Student: Which surface of the target does this nanobody cover?

Tutor: A stretch of strands and adjoining loops on a bacterial VOC domain-containing protein, where nonpolar and aromatic side chains lie among polar ones. Every structure and binding effect here is predicted by computation, not measured in a laboratory.

Student: Here is the target: MIESIGQVMLYVNDVSQAVTFWQEQVGFKRVVALPQQNGAYLISPKLDSEVSFVLHDKQKVAQLDPTAVLATPAILFSTKDLAKTWQKLKDNGVKVSPITQMGPLKVFNFCDLEENYFAVQEIQ

And the starting binder: QLQLVESGGGLVQAGGSMRLSCAASRNVAYFITGWHRQAPGKQRELVAKIFFFLTDPADSVKGRFTISRDNTKNTVYLQMNSLKVEDTAVYYCAAYVLLKEKEYWGQGTQVTVSS

The two are predicted to dock like this:
Amino acid sequence: MIESIGQVMLYVNDVSQAVTFWQEQVGFKRVVALPQQNGAYLISPKLDSEVSFVLHDKQKVAQLDPTAVLATPAILFSTKDLAKTWQKLKDNGVKVSPITQMGPLKVFNFCDLEENYFAVQEIQ
Amino acid sequence: QLQLVESGGGLVQAGGSMRLSCAASRNVAYFITGWHRQAPGKQRELVAKIFFFLTDPADSVKGRFTISRDNTKNTVYLQMNSLKVEDTAVYYCAAYVLLKEKEYWGQGTQVTVSS
Repeated sequence: MIESIGQVMLYVNDVSQAVTFWQEQVGFKRVVALPQQNGAYLISPKLDSEVSFVLHDKQKVAQLDPTAVLATPAILFSTKDLAKTWQKLKDNGVKVSPITQMGPLKVFNFCDLEENYFAVQEIQ
Repeated sequence: QLQLVESGGGLVQAGGSMRLSCAASRNVAYFITGWHRQAPGKQRELVAKIFFFLTDPADSVKGRFTISRDNTKNTVYLQMNSLKVEDTAVYYCAAYVLLKEKEYWGQGTQVTVSS
């Protein structure tokens, strides 16, 4: 049976800049270069995160497959302390929305340096 | 810069339905976007908001109003059903533009519900 989601591909114009954003501004702890994958990087929030992102170069992917869907999918991150996460991202220069209640969920969104958007929810 | 233009308002009988449209000058799918209303002599109040794939109608309109978005047209809708006289107000569309760290507002559209 399927055990888990392993990796989600994110496509960016500048992989090096994106790695810096996720590592230094968002605070992702795991960063692994994948040079045999056209200079891609594997990144995750923690060293033992179950799910990782793989940052791929858009231009290189489009050259291999011009029909590839390169848009960022809808991604909802989880945190146990939304207010602290929001403040830390803001202090690190990340553009963040106000924290908003959406029914039972408390959320905000942020964007990376290429205008890709992500949301964060609070969990117990 | 974001421009928001509301349309679809007018006169409707109580119990009727009406759909408001908010045309945006750019994609708003990722912005906290919502409808607000201001009745004469009252403060502006939130009616419904949409954030990614989540919607949150205010308690006063739950079950009667539905917010939705068509990203191919950069348009946010408010479907209003079972209208009541107390729903009479100017309805405003608003969106928070994250890169500008600012909320933008439309000019408003009048909804008048007659008994």

How do they meet?

Tutor: Numbering runs sequentially along each chain, not by an antibody scheme. In CDR1, binder Y30 and F31 rest on target Y117. In CDR2, binder F51 lies against target M102, V107 and N109, among others. In CDR3, binder L98 covers a patch formed by target K95, V96, N109, F110, C111 and Y117. Each variant is built on the best design so far, the incumbent, and compared with it.

Student: What does Y30→F do?

Tutor: The ranking is essentially unchanged. Without its hydroxyl, the residue still touches target Y117 and keeps a backbone hydrogen bond to N109, so the hydroxyl seems dispensable. The starting design stays.

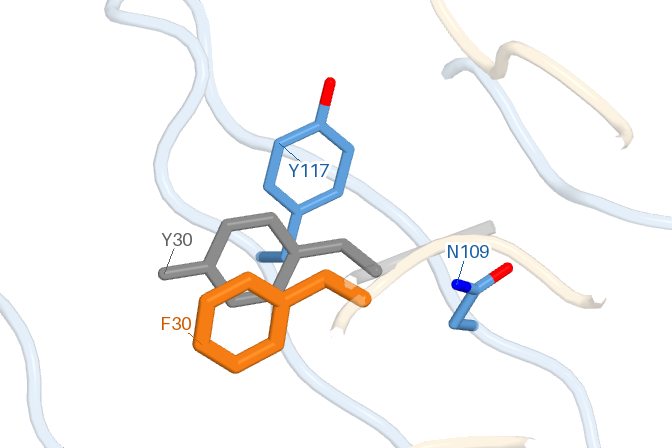
Y30→F beside target N109 and Y117, with the old side chain gray, the new one orange and target residues blue. These views use one predicted model apiece and draw its polar contacts as dashes; the text counts only contacts that most of the models share.

Student: And Y30→F/F31→Y/F51→Y/D56→E, across CDR1 and CDR2?

Tutor: It ranks far lower. The swaps are conservative, yet the binder cannot be placed reliably, leaving no contacts to explain why.

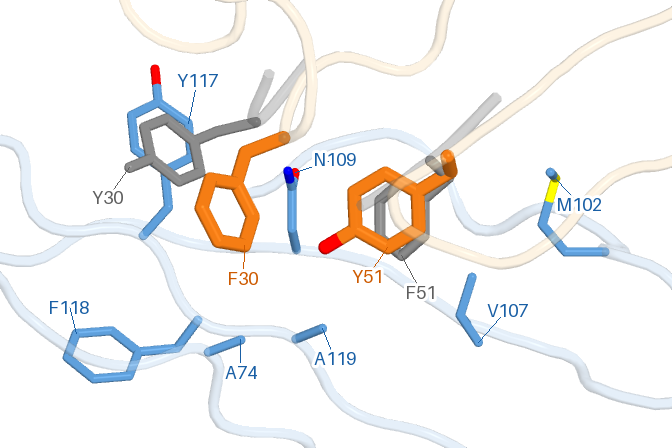
F51→Y and Y30→F with target M102, V107, N109 and Y117.

Student: What about F52→Y/L99→I, in CDR2 and CDR3?

Tutor: The modelled interaction gets stronger, and both swaps carry forward. Binder Y52 only grazes target Y117, F118 and A119, where phenylalanine packed. Binder I99, branched nearer the backbone, keeps target E115 and trades C111 for K95. Neither change clearly explains the gain.

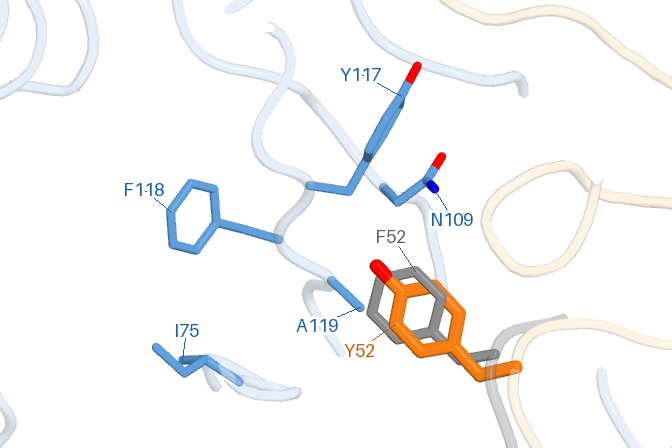
F52→Y with target N109, Y117, F118 and A119.

Student: How does Y30→F/D56→E fare?

Tutor: It ranks lower. Both positions keep their contacts, with binder E56 still touching target M102 and hydrogen bonding to the G103 backbone. Since Y30→F alone is neutral in the starting design, the longer glutamate is the likelier cost.

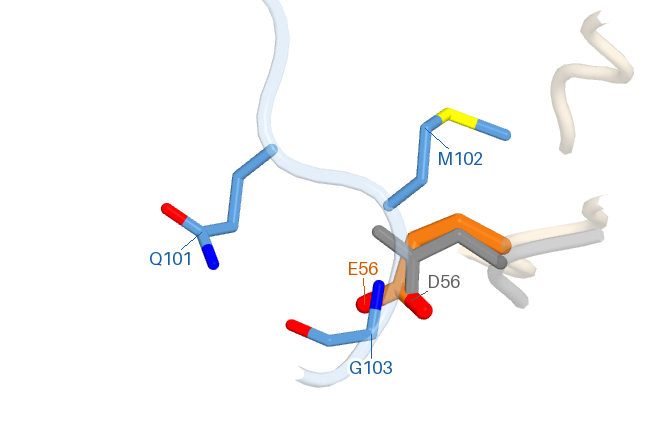
D56→E with target Q101, M102 and G103.

Student: And F51→Y/D56→H/Y96→I/L98→E?

Tutor: This variant ranks far lower, with no dependable pose. Binder L98's largely nonpolar patch may reject a charge, but the other swaps could contribute, including removal of the Y96 ring from target S97 and P98.

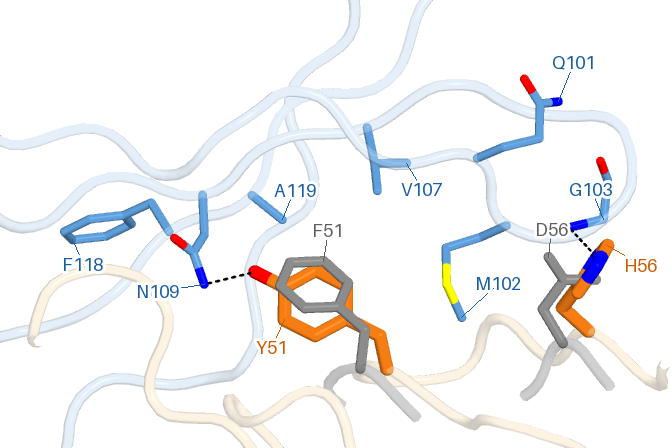
F51→Y and D56→H with target M102, G103, V107 and N109.

Student: What of R26→Q/Y30→R/F51→S/L98→I, spanning all three loops?

Tutor: The modelled interaction gets much weaker. Binder position 26 loses its salt bridge to target E115, and position 30 lets go of N109 and Y117. The small binder S51 gains a hydrogen bond to target N109 but loses V107, while I98 misses target F110 and C111. These losses probably add up.

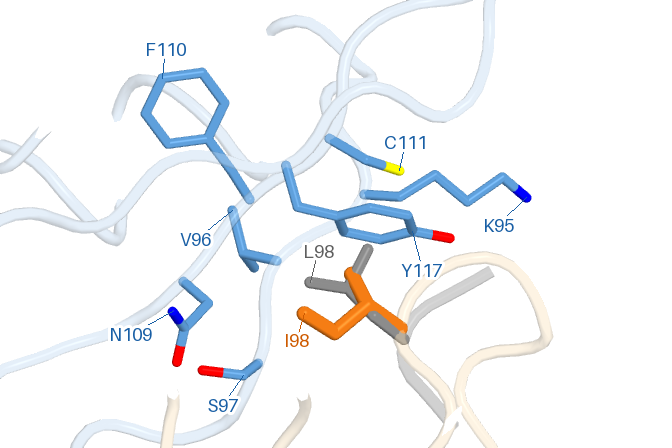
L98→I with target K95, N109, F110, C111 and Y117.

Student: And A29→V/Y30→F/F51→Y/L98→M?

Tutor: It ranks higher and becomes the incumbent. The pose shifts: binder F30 now spreads over target A74, I75, Y117, F118 and A119, and V29 brushes A74. Binder Y51 keeps its packing and adds a hydrogen bond to target N109, whose amide suits a hydroxyl. Binder M98 moves to target T100 and M102, leaving I99 on the patch L98 held. No single swap can take the credit.

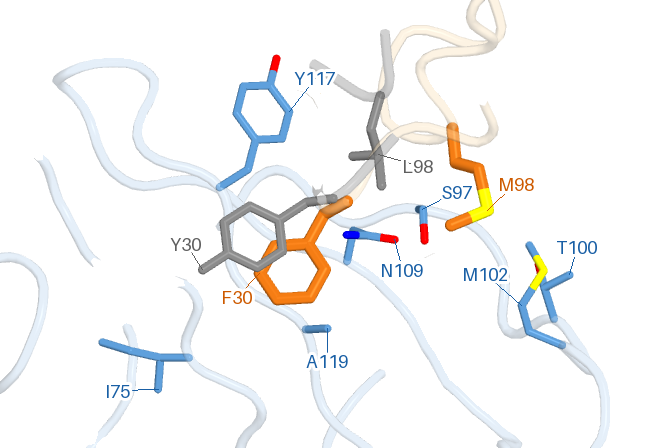
L98→M and Y30→F near target I75, T100, M102 and Y117, with the old binder laid onto the new pose.

Student: What happens with Y52→L/L54→Y/M98→P/I99→L?

Tutor: It ranks far lower. Binder L52 scarcely reaches target L76, which tyrosine packed against, and Y54 loses target M102. The new proline leaves target T100 and M102, though binder L99 still covers its patch. Proline restricts the backbone and may distort CDR3.

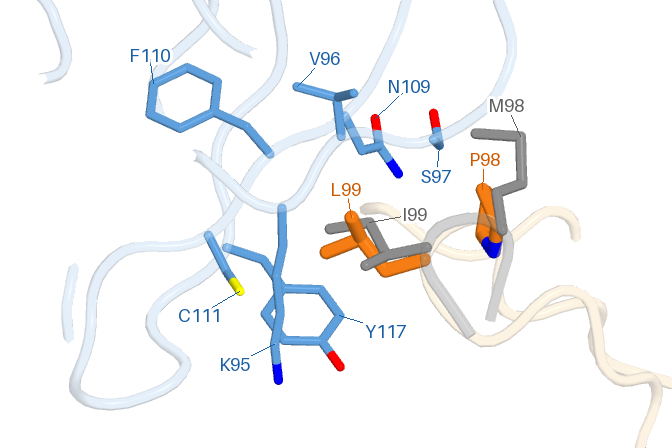
I99→L and M98→P with target K95, S97, N109 and Y117.

Student: And F30→W/F31→Q/V97→G/I99→Q?

Tutor: A much weaker modelled interaction results, in a shifted pose. Binder W30 adds target L76, but Q31 and G97 give up packing on target Y117. Binder Q99 makes a backbone hydrogen bond with target V96 while abandoning most of its patch. Lost nonpolar packing plausibly outweighs the additions.

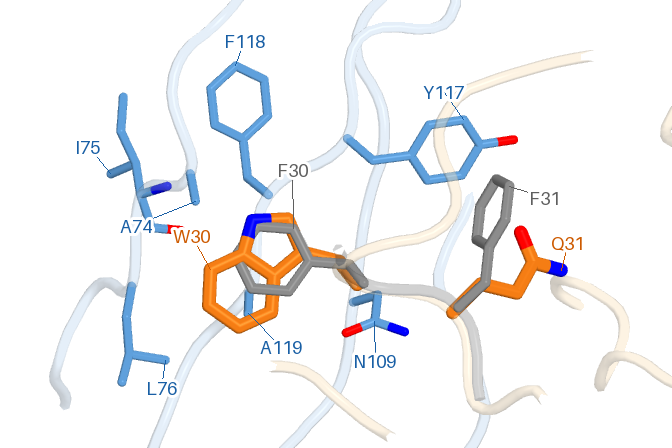
F30→W and F31→Q with target A74, L76, N109 and Y117.

Student: What does V97→D do alone, in CDR3?

Tutor: The modelled interaction gets stronger, so D97 joins the incumbent. Valine simply rested on target Y117; aspartate keeps that contact and adds a hydrogen bond. A carboxylate is a good acceptor for a tyrosine hydroxyl, which likely explains the gain.

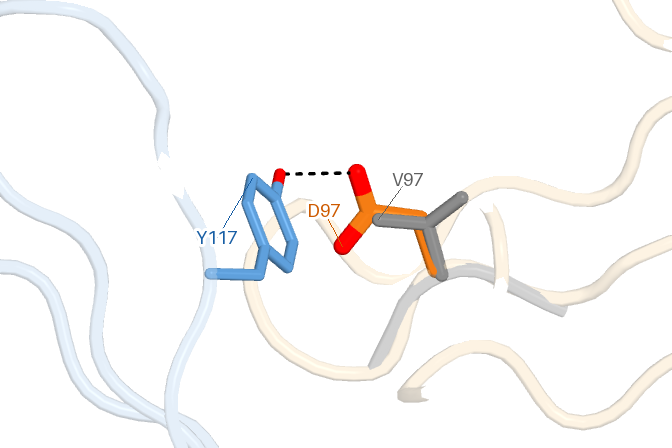
V97→D beside target Y117.

Student: And Y51→K/K100→E?

Tutor: That pair ranks far lower. Binder K51 keeps only target M102, losing V107 and the hydrogen bond to N109. Binder position 100 exchanges a salt bridge with target E115 for one with K95. Because that bridge is replaced, the missing ring looks the likelier cause.

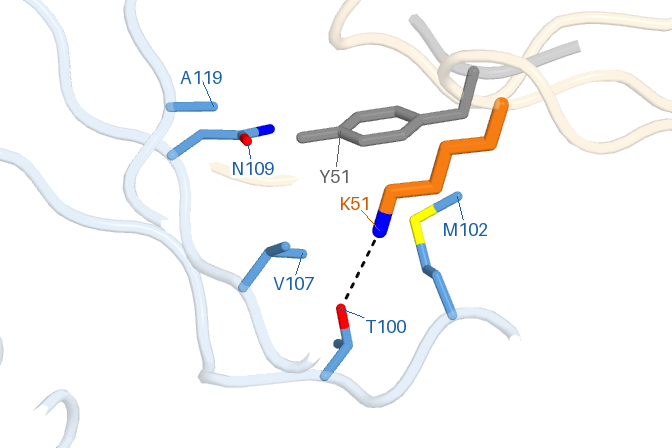
Y51→K with target M102, V107 and N109.

Student: What about I99→R?

Tutor: It ranks far lower, and no trustworthy pose emerges. Isoleucine sits among target K95, V96, S97, N109, F110, C111 and Y117. A long, positive side chain probably fits poorly on that largely nonpolar patch, especially beside a lysine.

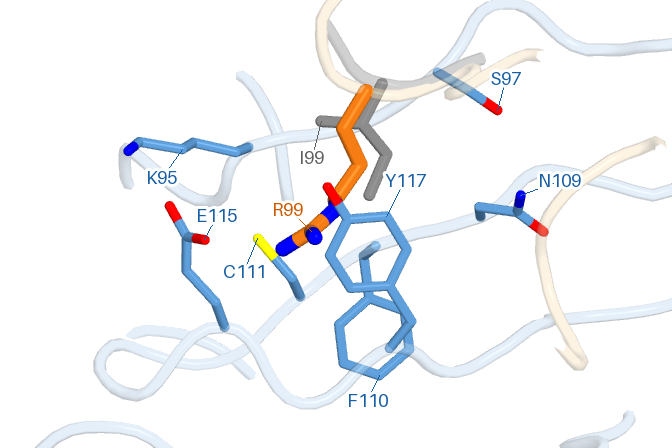
I99→R laid onto the earlier design's pose, with target K95, F110, C111 and Y117.

Student: And V29→M/I99→M?

Tutor: The modelled interaction gets weaker, and the pose moves. Binder M29 still touches target A74, but M99 loses target F110 and C111. Shape may matter at 99 as well as greasiness, though the swaps are not separated.

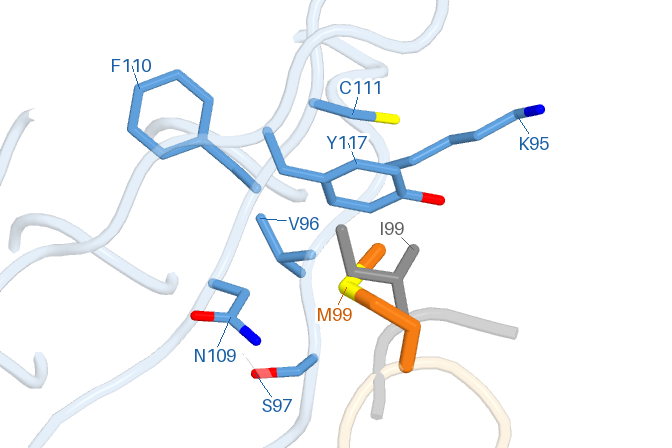
I99→M with target K95, V96, F110 and C111.

Student: How about F31→Y/Y52→F/M98→L/I99→L?

Tutor: It ranks lower. Binder positions 31 and 52 keep their partners, L98 trades target T100 for M102, and both L99 and Y51 lose packing on target N109. That looser fit may be the cost.

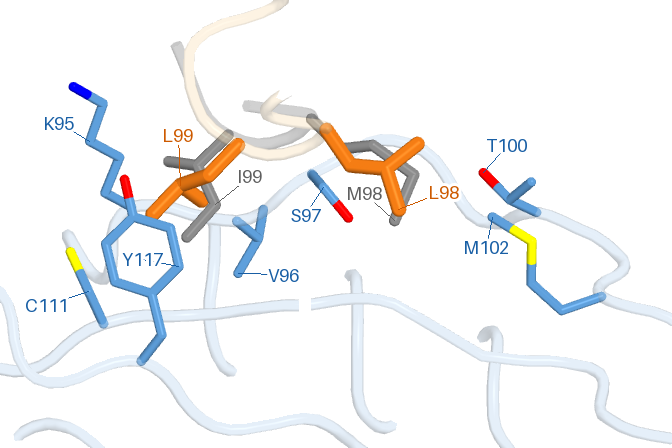
I99→L and M98→L with target K95, T100, M102 and C111.

Student: And F30→L by itself?

Tutor: The modelled interaction weakens. Leucine keeps the backbone hydrogen bond to target N109 and still touches Y117, F118 and A119, but misses A74 and I75. The broader ring seems necessary to span both sets of residues.

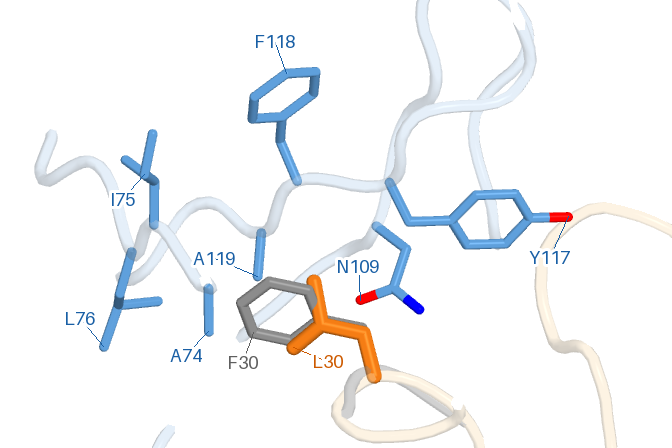
F30→L with target A74, I75, N109 and Y117.

Student: What comes of Y52→M/L54→Y/M98→P/I99→L?

Tutor: It ranks far lower. Binder M52 and L99 retain their contacts, but Y54 exchanges target L105 for G103, and the proline exchanges target T100 for N109. Binder R26 and V29 also lose their holds. Three swaps recur from the earlier proline variant, so suspicion falls on that group.

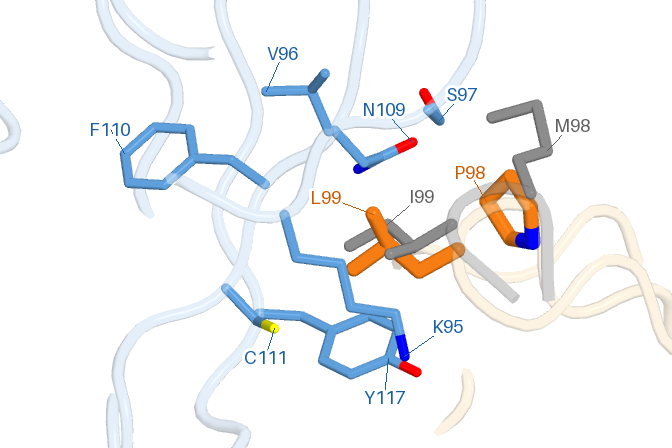
I99→L and M98→P with target V96, N109, F110 and C111.

Student: And R26→L/Y51→M/D97→Y/I99→T?

Tutor: This ranks far lower, without a reliable placement. It replaces three binder residues that hydrogen bond to target E115, N109 and Y117, and makes position 99 smaller and more polar. Any of those could matter.

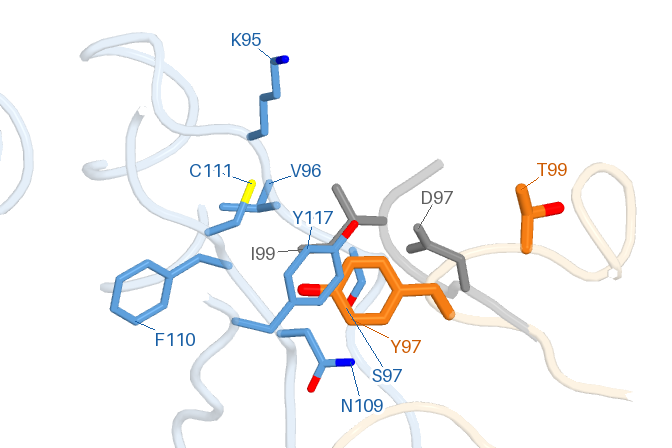
I99→T and D97→Y laid onto the earlier design's pose, with target K95, N109, C111 and Y117.

Student: What about Y51→F/L54→D?

Tutor: The modelled interaction gets weaker. Binder F51 picks up target L105 but loses N109, hydrogen bond included. Binder D54 bonds to the target G103 backbone, giving up leucine's packing on M102, P104 and L105. The new contacts apparently do not repay those losses.

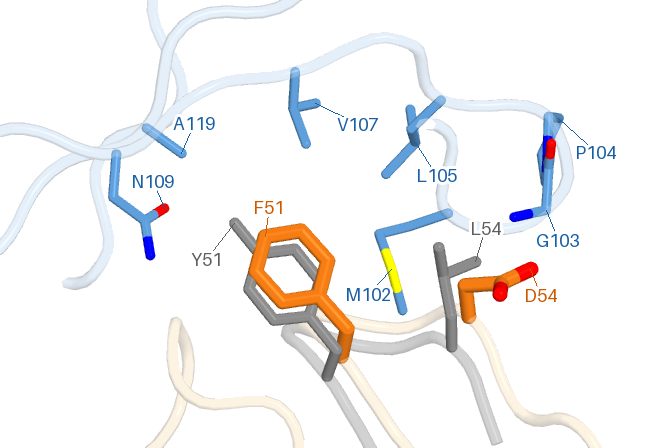
Y51→F and L54→D with target M102, G103, L105 and N109.

Student: Which design is best overall?

Tutor: The one carrying A29→V/Y30→F/F51→Y/F52→Y/V97→D/L98→M/L99→I. It ranks far higher than the start, and its interface is predicted with confidence. Its sequence is: QLQLVESGGGLVQAGGSMRLSCAASRNVVFFITGWHRQAPGKQRELVAKIYYFLTDPADSVKGRFTISRDNTKNTVYLQMNSLKVEDTAVYYCAAYDMIKEKEYWGQGTQVTVSS

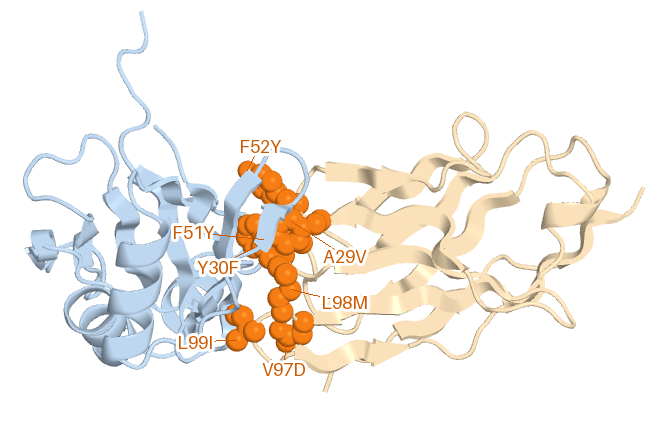
The final complex, with the target pale blue, the binder pale orange and side chains that differ from the start as orange spheres.

Student: So what does this target want from a binder?

Tutor: The predictions favor nonpolar packing around target Y117 and N109, supported by well-placed hydrogen bonds. Single swaps give the clearest evidence: phenylalanine over leucine at binder 30, reaching target A74 and I75; aspartate over valine at 97, bonding to target Y117; and isoleucine over arginine at 99, against target F110 and C111.

Combined swaps suggest, less firmly, tyrosine at binder 51 for target V107 and N109, and leucine at 54 for target M102, P104 and L105. Binder R26 and K100 add polar contacts with target E115.

The predictions disfavor a long, charged side chain at binder 99, and combinations that remove the ring at 51 or put proline at 98 alongside Y54 and L99. Context matters, though: F51→Y appears in two much lower-ranked variants before it enters the incumbent, so a poor combination does not rule out each of its swaps.